User: The target is a NUDIX hydrolase from Cytophagales.

Target sequence: MKVRPAVVLRQNDSVLLMHYRYGDTDVFALPGGNPDPGEDLEATLERELEEELGISIQVSQLLFCGVVNNGGRREDVLHCVFMGDWLGGDPALNPEHTTARAIVWQPLDTLPDLNLYPNVGEAILDYHAALLPTAYLGYIDQPFF

Starting minibinder: SMTLEEQYLQKLTELEAEAVRELAAAKAAGDEAGQRATLEKKQRLWKKAIDEFIPQQEEEERRQ

Predicted starting complex, target first:
């Protein structure tokens, strides 16, 4: 099972997403990436956001985690979603380090209706509304990826 | 025997069940501060469990 961190960067009532296009499919992802060997999850996020977006962040608490089960087609992924704070820099895509097409500030209340990666829009909303009952979501339904 | 992944997922499931019971008790008492403290405690415990899993997973991969 792979472990992949992602970060919620909130400004007002919006979160920072990266927009990808795969064929005719649009995917909106929380910023994140795979750890290098021996790298902890917070360091992974700090490195990936600098590389992909040119920004410095402070990673704070783990909000929740959950598993995407790929039915044996690919290795399962434990997605670990953190809160983060923006320390500096203006977000700008670095094409040397990402294939994302755009940076999007997406309203929180629209997240459950997106093709989101990981597909945790309701959990993000529930956390901010003080409705999230747990930090382990179980299996995440990722129908498109 | 259970795989490393199965053992880890079982541990996460046990932590979830405990957190759900504690949070429900705080909600029933109308204790918003207790609800937040309970969630934050569980977030820290799960972070610790995940941090312990990563080195074990890397070790298992090296054996294969």
């Amino acid at each position: 099972m792979k472990v992949r961190p992602a970060v919620v960067l909130r400004q007002n009532d919006s979160v920072l997403l990266m927009h990808y296009r795969y064929g005719d499919t649009d995917v909106f992802a929380l910023p994140g990436g795979n750890p290098d060997p021996g790298e902890d999850l917070e360091a992974t996020l700090e490195r990936e956001l600098e590389e992909e977006l040119g920004i410095s962040i402070q990673v704070s608490q783990l909000l929740f985690c959950g598993v995407v089960n790929n039915g044996g087609r690919r290795e399962d992924v434990l997605h670990c979603v953190f809160m983060g704070d923006w320390l500096g820099g203006d977000p700008a895509l670095n094409p040397e380090h990402t294939t994302a097409r755009a940076i999007v500030w997406q309203p929180l209340d629209t997240l459950p209706d997106l093709n989101l990666y990981p597909n945790v829009g309701e959990a993000i909303l529930d956390y901010h509304a003080a409705l999230l009952p747990t930090a382990y979501l179980g299996y995440i339904d990722q129908p498109f990826f | 025997s259970m795989t490393l992944e199965e053992q880890y997922l079982q541990k996460l499931t046990e932590l979830e069940a405990e957190a759900v019971r504690e949070l429900a008790a705080a909600k029933a008492a109308g204790d918003e501060a207790g609800q937040r403290a309970t969630l934050e405690k569980k977030q820290r415990l799960w972070k610790k469990a995940i941090d312990e899993f990563i080195p074990q997973q890397e070790e298992e991969e090296r054996r294969q």

Every structure, and every verdict on whether binding rises, falls or holds, is computed rather than measured.

With the starting binder as the template, does the A19F substitution enhance binding?

Advisor: No, it reduces predicted binding. A small alanine in the binder's first helix becomes a bulky aromatic residue. Neither the template nor this candidate can be placed reliably on the target, so no contact explains the drop.

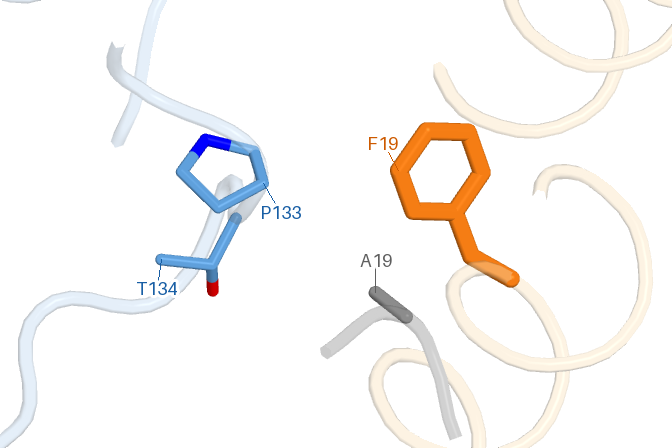
A19F near target P133 and T134, with the old side chain gray, the new one orange and target residues blue. The close-ups each come from a single predicted structure, whose polar contacts are dashed; the text counts only contacts that most of the models share.

User: Will the target be bound less tightly after W46Y?

Advisor: Yes, less tightly, by prediction. This second-helix position stays aromatic but takes a smaller ring with a hydroxyl. The binder's placement remains uncertain, leaving the cause open.

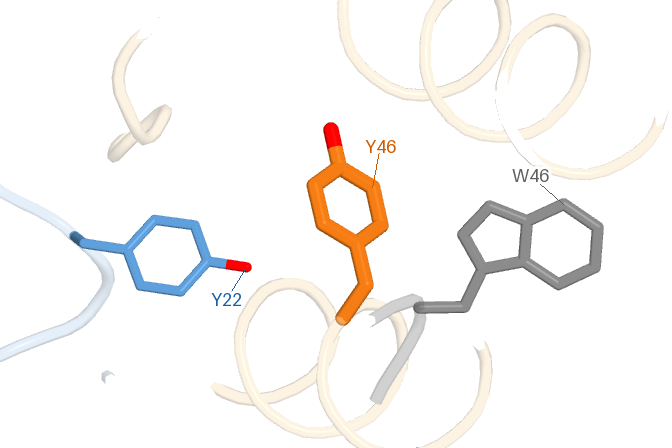
W46Y and target Y22, with the old binder laid onto the new pose.

User: Does the candidate with K47R and E58D bind more tightly than the template?

Advisor: No, it is expected to bind less tightly. Both second-helix substitutions preserve charge while changing shape or reach. Their effects cannot be separated, and there is no dependable structure to consult.

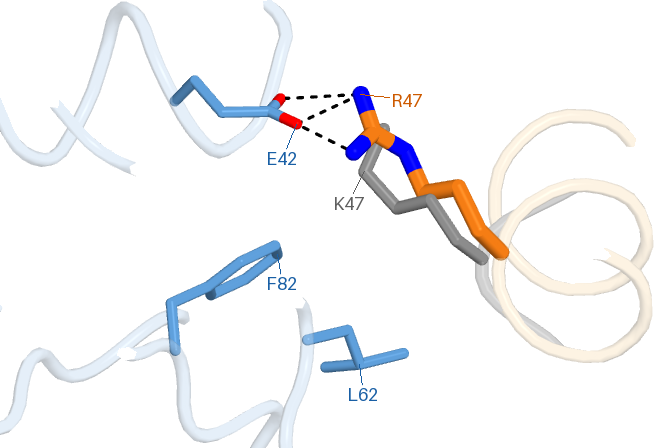
K47R with target E42, L62 and F82.

User: Does F53V enhance binding?

Advisor: No, computed binding falls, and the starting design remains the template. Valine offers less hydrophobic surface and suits a helix less well than phenylalanine. Either could matter here in the second helix, but neither design docks convincingly.

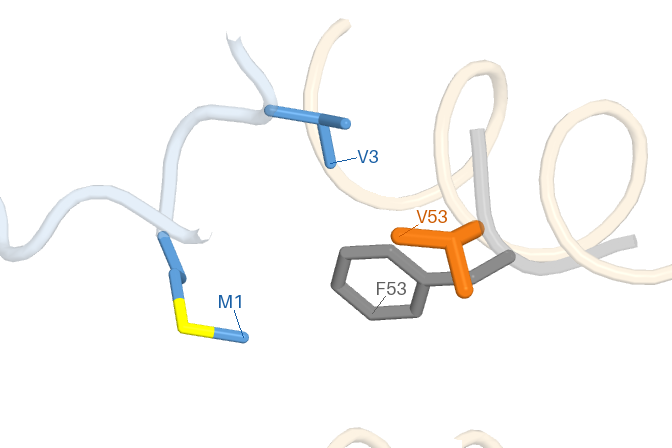
F53V with target M1 and V3.

User: Will the target be bound less tightly after Y8F?

Advisor: No, it is predicted to be bound far more tightly, and this candidate becomes the template. The binder now takes a well-defined position, with F8 in its first helix resting against target M1 and L78. Only a hydroxyl is removed, which suggests that this nonpolar patch welcomes the ring but penalizes a polar group buried without a partner.

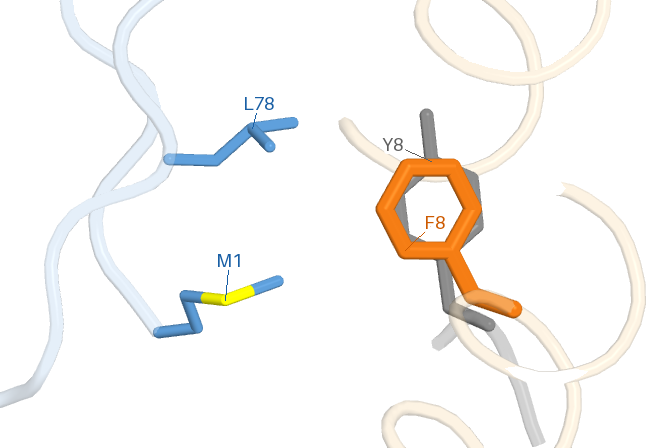
Y8F with target M1 and L78.

User: Does adding K47Q give tighter binding than the new template has?

Advisor: No, modelled binding is far weaker. In the template, binder K47 forms a salt bridge with target E42 and lies against target F82. Neutral glutamine cannot supply that charge pairing, which may be why the candidate has no reliable placement.

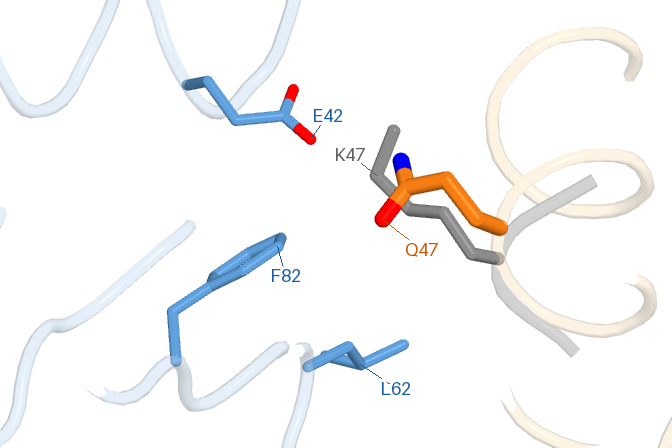
K47Q with target E42, L62 and F82.

User: Does F53M enhance binding?

Advisor: No, it greatly reduces predicted binding. Binder F53 sits against target M1 and V3, whereas with methionine the docking becomes uncertain. Valine also fares worse in the starting design, so hydrophobicity alone seems insufficient: the broad, rigid ring probably matters.

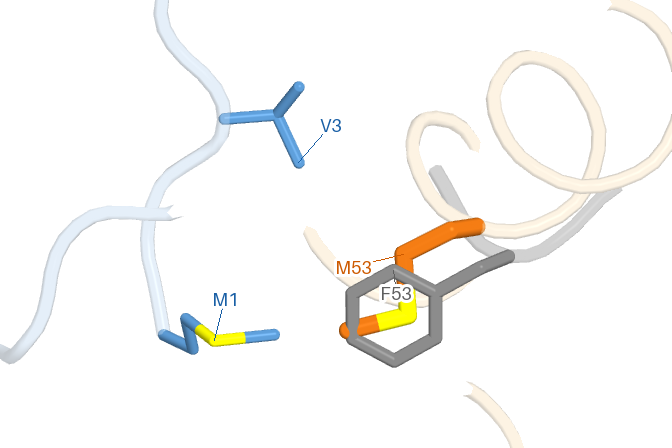
F53M with target M1 and V3.

User: Will the target be held less tightly after I50F?

Advisor: Yes, far less tightly in the prediction. I50, in the binder's second helix, nestles against target L78 and C80. Phenylalanine is also nonpolar, but larger and flatter, and the complex loses its defined arrangement. Crowding is a plausible cause.

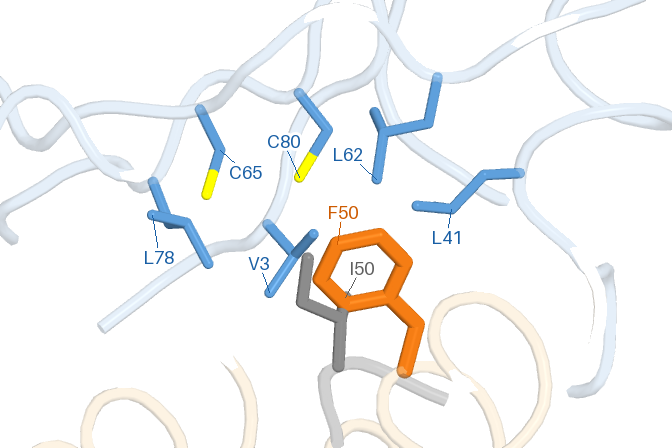
I50F with target V3, L41, L62, C65, L78 and C80.

User: Does the E5I candidate bind more tightly than the template?

Advisor: No, it is computed to bind far less tightly. E5, early in the binder's first helix, touches target M1 but also lies near the negatively charged target D76. Removing that repulsion might seem helpful, yet the isoleucine candidate has no clear placement. The contacts do not readily explain so large a loss.

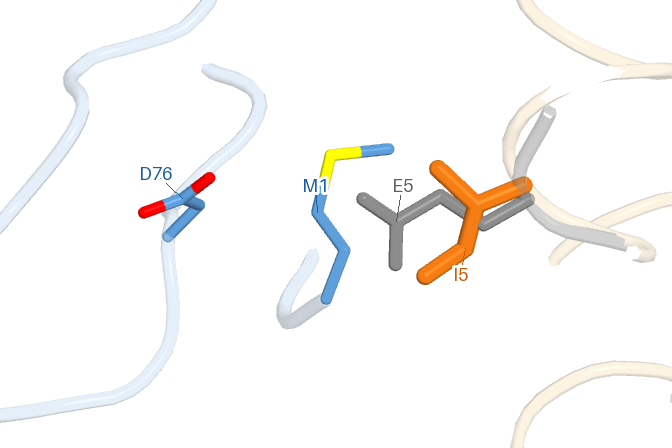
E5I with target M1 and D76.

User: Do L9W and F53N together enhance binding?

Advisor: No, predicted binding drops sharply. L9, in the binder's first helix, only grazes target M1, V67, Y136 and Y139. Tryptophan adds considerable bulk there, while polar asparagine replaces the ring covering target M1 and V3. Either could account for the uncertain docking that follows.

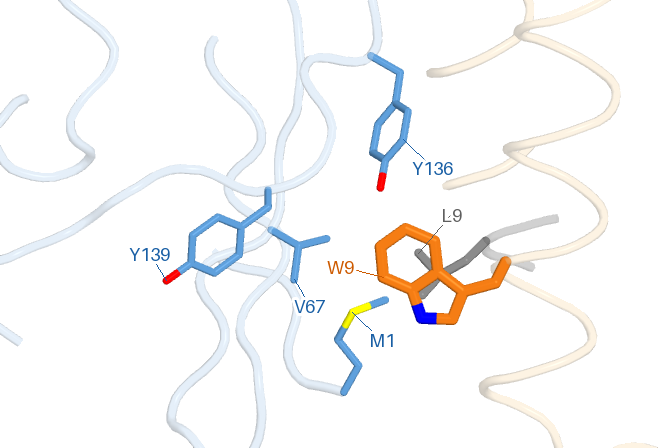
L9W with target M1, V67, Y136 and Y139.

User: Will the target be bound less tightly after I50Y?

Advisor: Yes, the expected binding is much weaker. Isoleucine's fit against target L78 and C80 gives way to an unresolved complex. Both aromatic replacements fare badly, pointing to size or shape more than to tyrosine's hydroxyl.

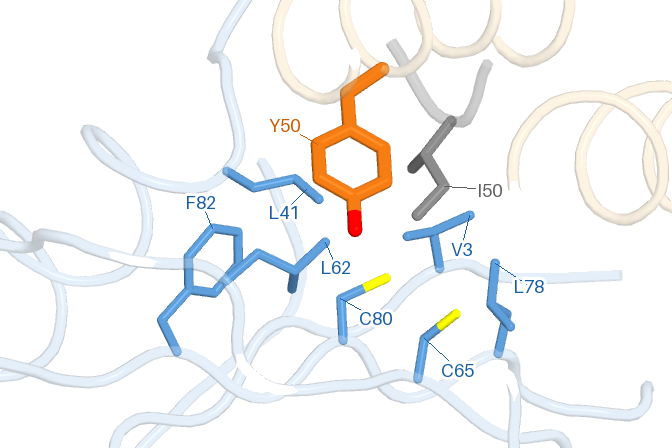
I50Y with target V3, L41, L62, C65, L78, C80 and F82.

User: Does the candidate with L9W and E16L bind more tightly than the template?

Advisor: No, far less tightly, by prediction. Besides enlarging the lightly engaged binder L9, it replaces first-helix E16, which lies against target T134 and Y136, both able to hydrogen bond. No trustworthy placement results. L9W is common to two poor candidates but never appears alone, so its share of the blame is unknown.

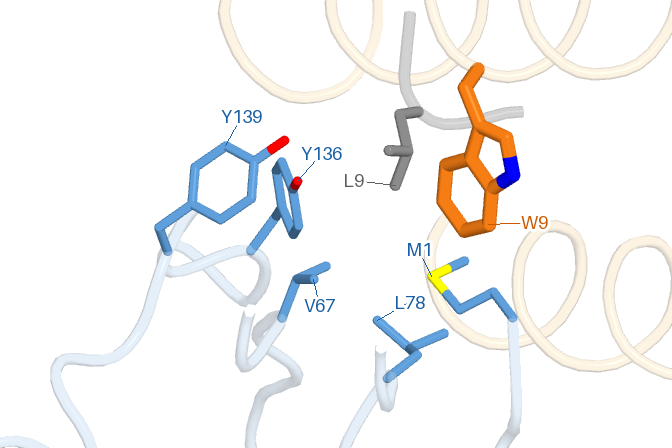
L9W laid onto the earlier design's pose, with target M1, V67, L78, Y136 and Y139.

User: Do L9H and F53H enhance binding?

Advisor: No, they greatly reduce modelled binding. Polar histidines replace a leucine brushing a largely hydrophobic target surface and the phenylalanine against target M1 and V3, and the docking becomes unreliable. This fits a need for a nonpolar ring at binder position 53, though L9H may contribute.

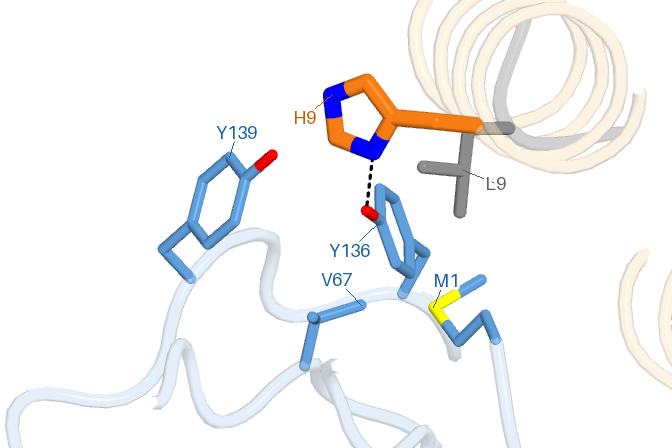
L9H with target M1, V67, Y136 and Y139.

User: Will the target be bound less tightly after V20Q?

Advisor: No, about equally tightly in the prediction, so the template stays. V20, in the binder's first helix, has no consistent contact, while the longer glutamine just reaches target T134. Elsewhere, binder E16 gains a hydrogen bond to the backbone of target A135, and binder K42 settles against that same alanine. Extra contacts do not necessarily make a better design.

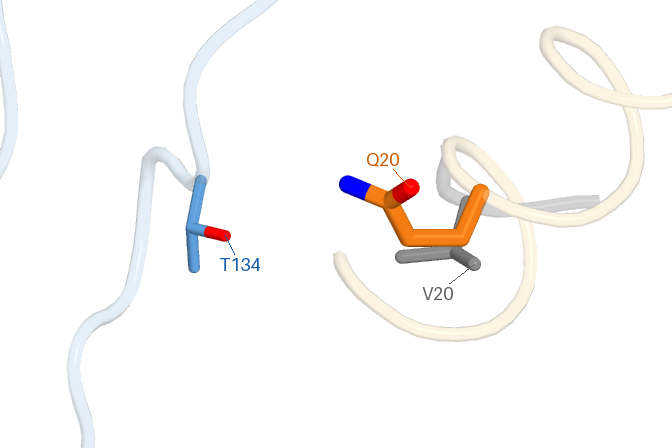
V20Q with target T134.

User: Does the candidate with E5M and Q57M bind more tightly than the template?

Advisor: No, it is predicted to bind much less tightly. Binder E5 and Q57 both touch target M1, and Q57, in the second helix, hydrogen bonds to its backbone. Methionine's side chain cannot reproduce that bond, and the candidate's position is poorly defined. Since replacing E5 with isoleucine is harmful by itself, either substitution could be responsible.

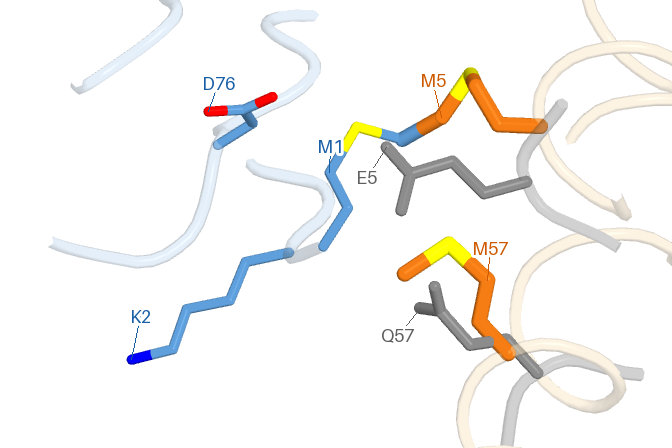
E5M and Q57M with target M1, K2 and D76.

User: Do V20Q and K42A together enhance binding?

Advisor: Yes, they enhance predicted binding, and both join Y8F in the template. Neither original residue has a lasting target contact. Now binder Q20 hydrogen bonds to the backbone of target P133, and A42, in the binder's second helix, lightly touches target A135. Binder K47 gains contact with target L62, while binder Q43 loses its hydrogen bond to that leucine's backbone.

V20Q alone changes little, so K42A appears to matter, either independently or together with Q20. Alanine may steady the helix or leave room for a closer fit against this target loop.

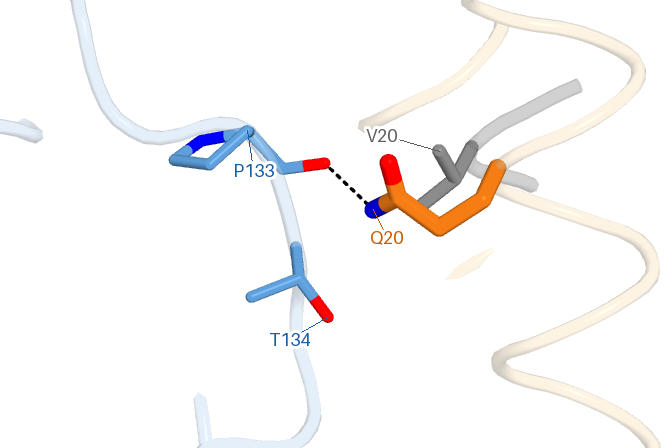
V20Q with target P133 and T134.

User: Will the target be bound less tightly after W46I?

Advisor: No, it is modelled as bound far more tightly, and the substitution is kept. Binder W46 rests on target A135 and Y136; isoleucine retains both and adds target L62. Other packing develops too: binder L9 with target M1, binder E16 with target Y136, and binder L39 with target L132. A compact aliphatic side chain may let both helices seat better. Tyrosine fares worse here in the starting design, so merely being smaller than tryptophan may not suffice.

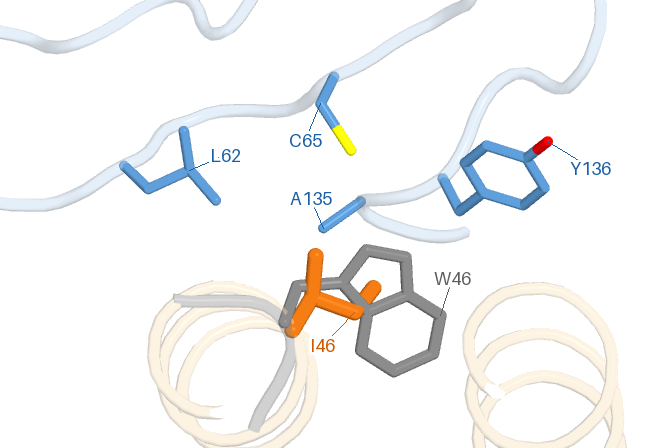
W46I with target L62, C65, A135 and Y136.

User: Which candidate ranks highest overall?

Advisor: The one carrying Y8F, V20Q, K42A and W46I. Its predicted binding is far better than the starting design's, and its interface is modelled with confidence.

Its sequence: SMTLEEQFLQKLTELEAEAQRELAAAKAAGDEAGQRATLEKAQRLIKKAIDEFIPQQEEEERRQ

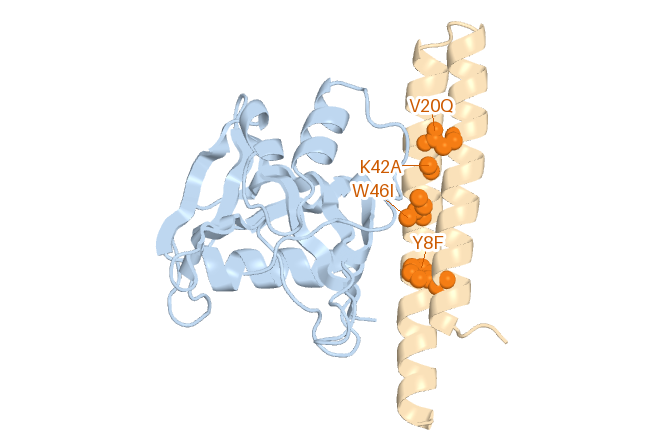
The whole final complex, with the target pale blue, the binder pale orange and side chains that differ from the start as orange spheres.

User: What does this target want from a binder?

Advisor: The predictions favor a hydrophobic face with carefully matched shapes. Phenylalanine suits binder position 8, against target M1 and L78, and position 53, against target M1 and V3. Isoleucine suits binder position 46, against target L62, A135 and Y136, and position 50, against target C65, L78 and C80. Binder L9, L12, L23, L39 and I54 extend that face, though none is varied alone.

Around it, they favor lysine at binder position 47 to pair with target E42, and glutamate at position 5 despite nearby target D76. In the top design, binder E5 and Q57 hydrogen bond to the backbone of target M1, binder Q43 bonds to that of target L63, and binder E16 lies against target T134 and Y136. Alanine at binder position 42 is favored in combination with glutamine at 20.

The predictions argue against a hydroxyl on the ring at binder position 8, aromatic bulk at 46 or 50, giving up phenylalanine at 53, neutralizing K47, and making E5 hydrophobic.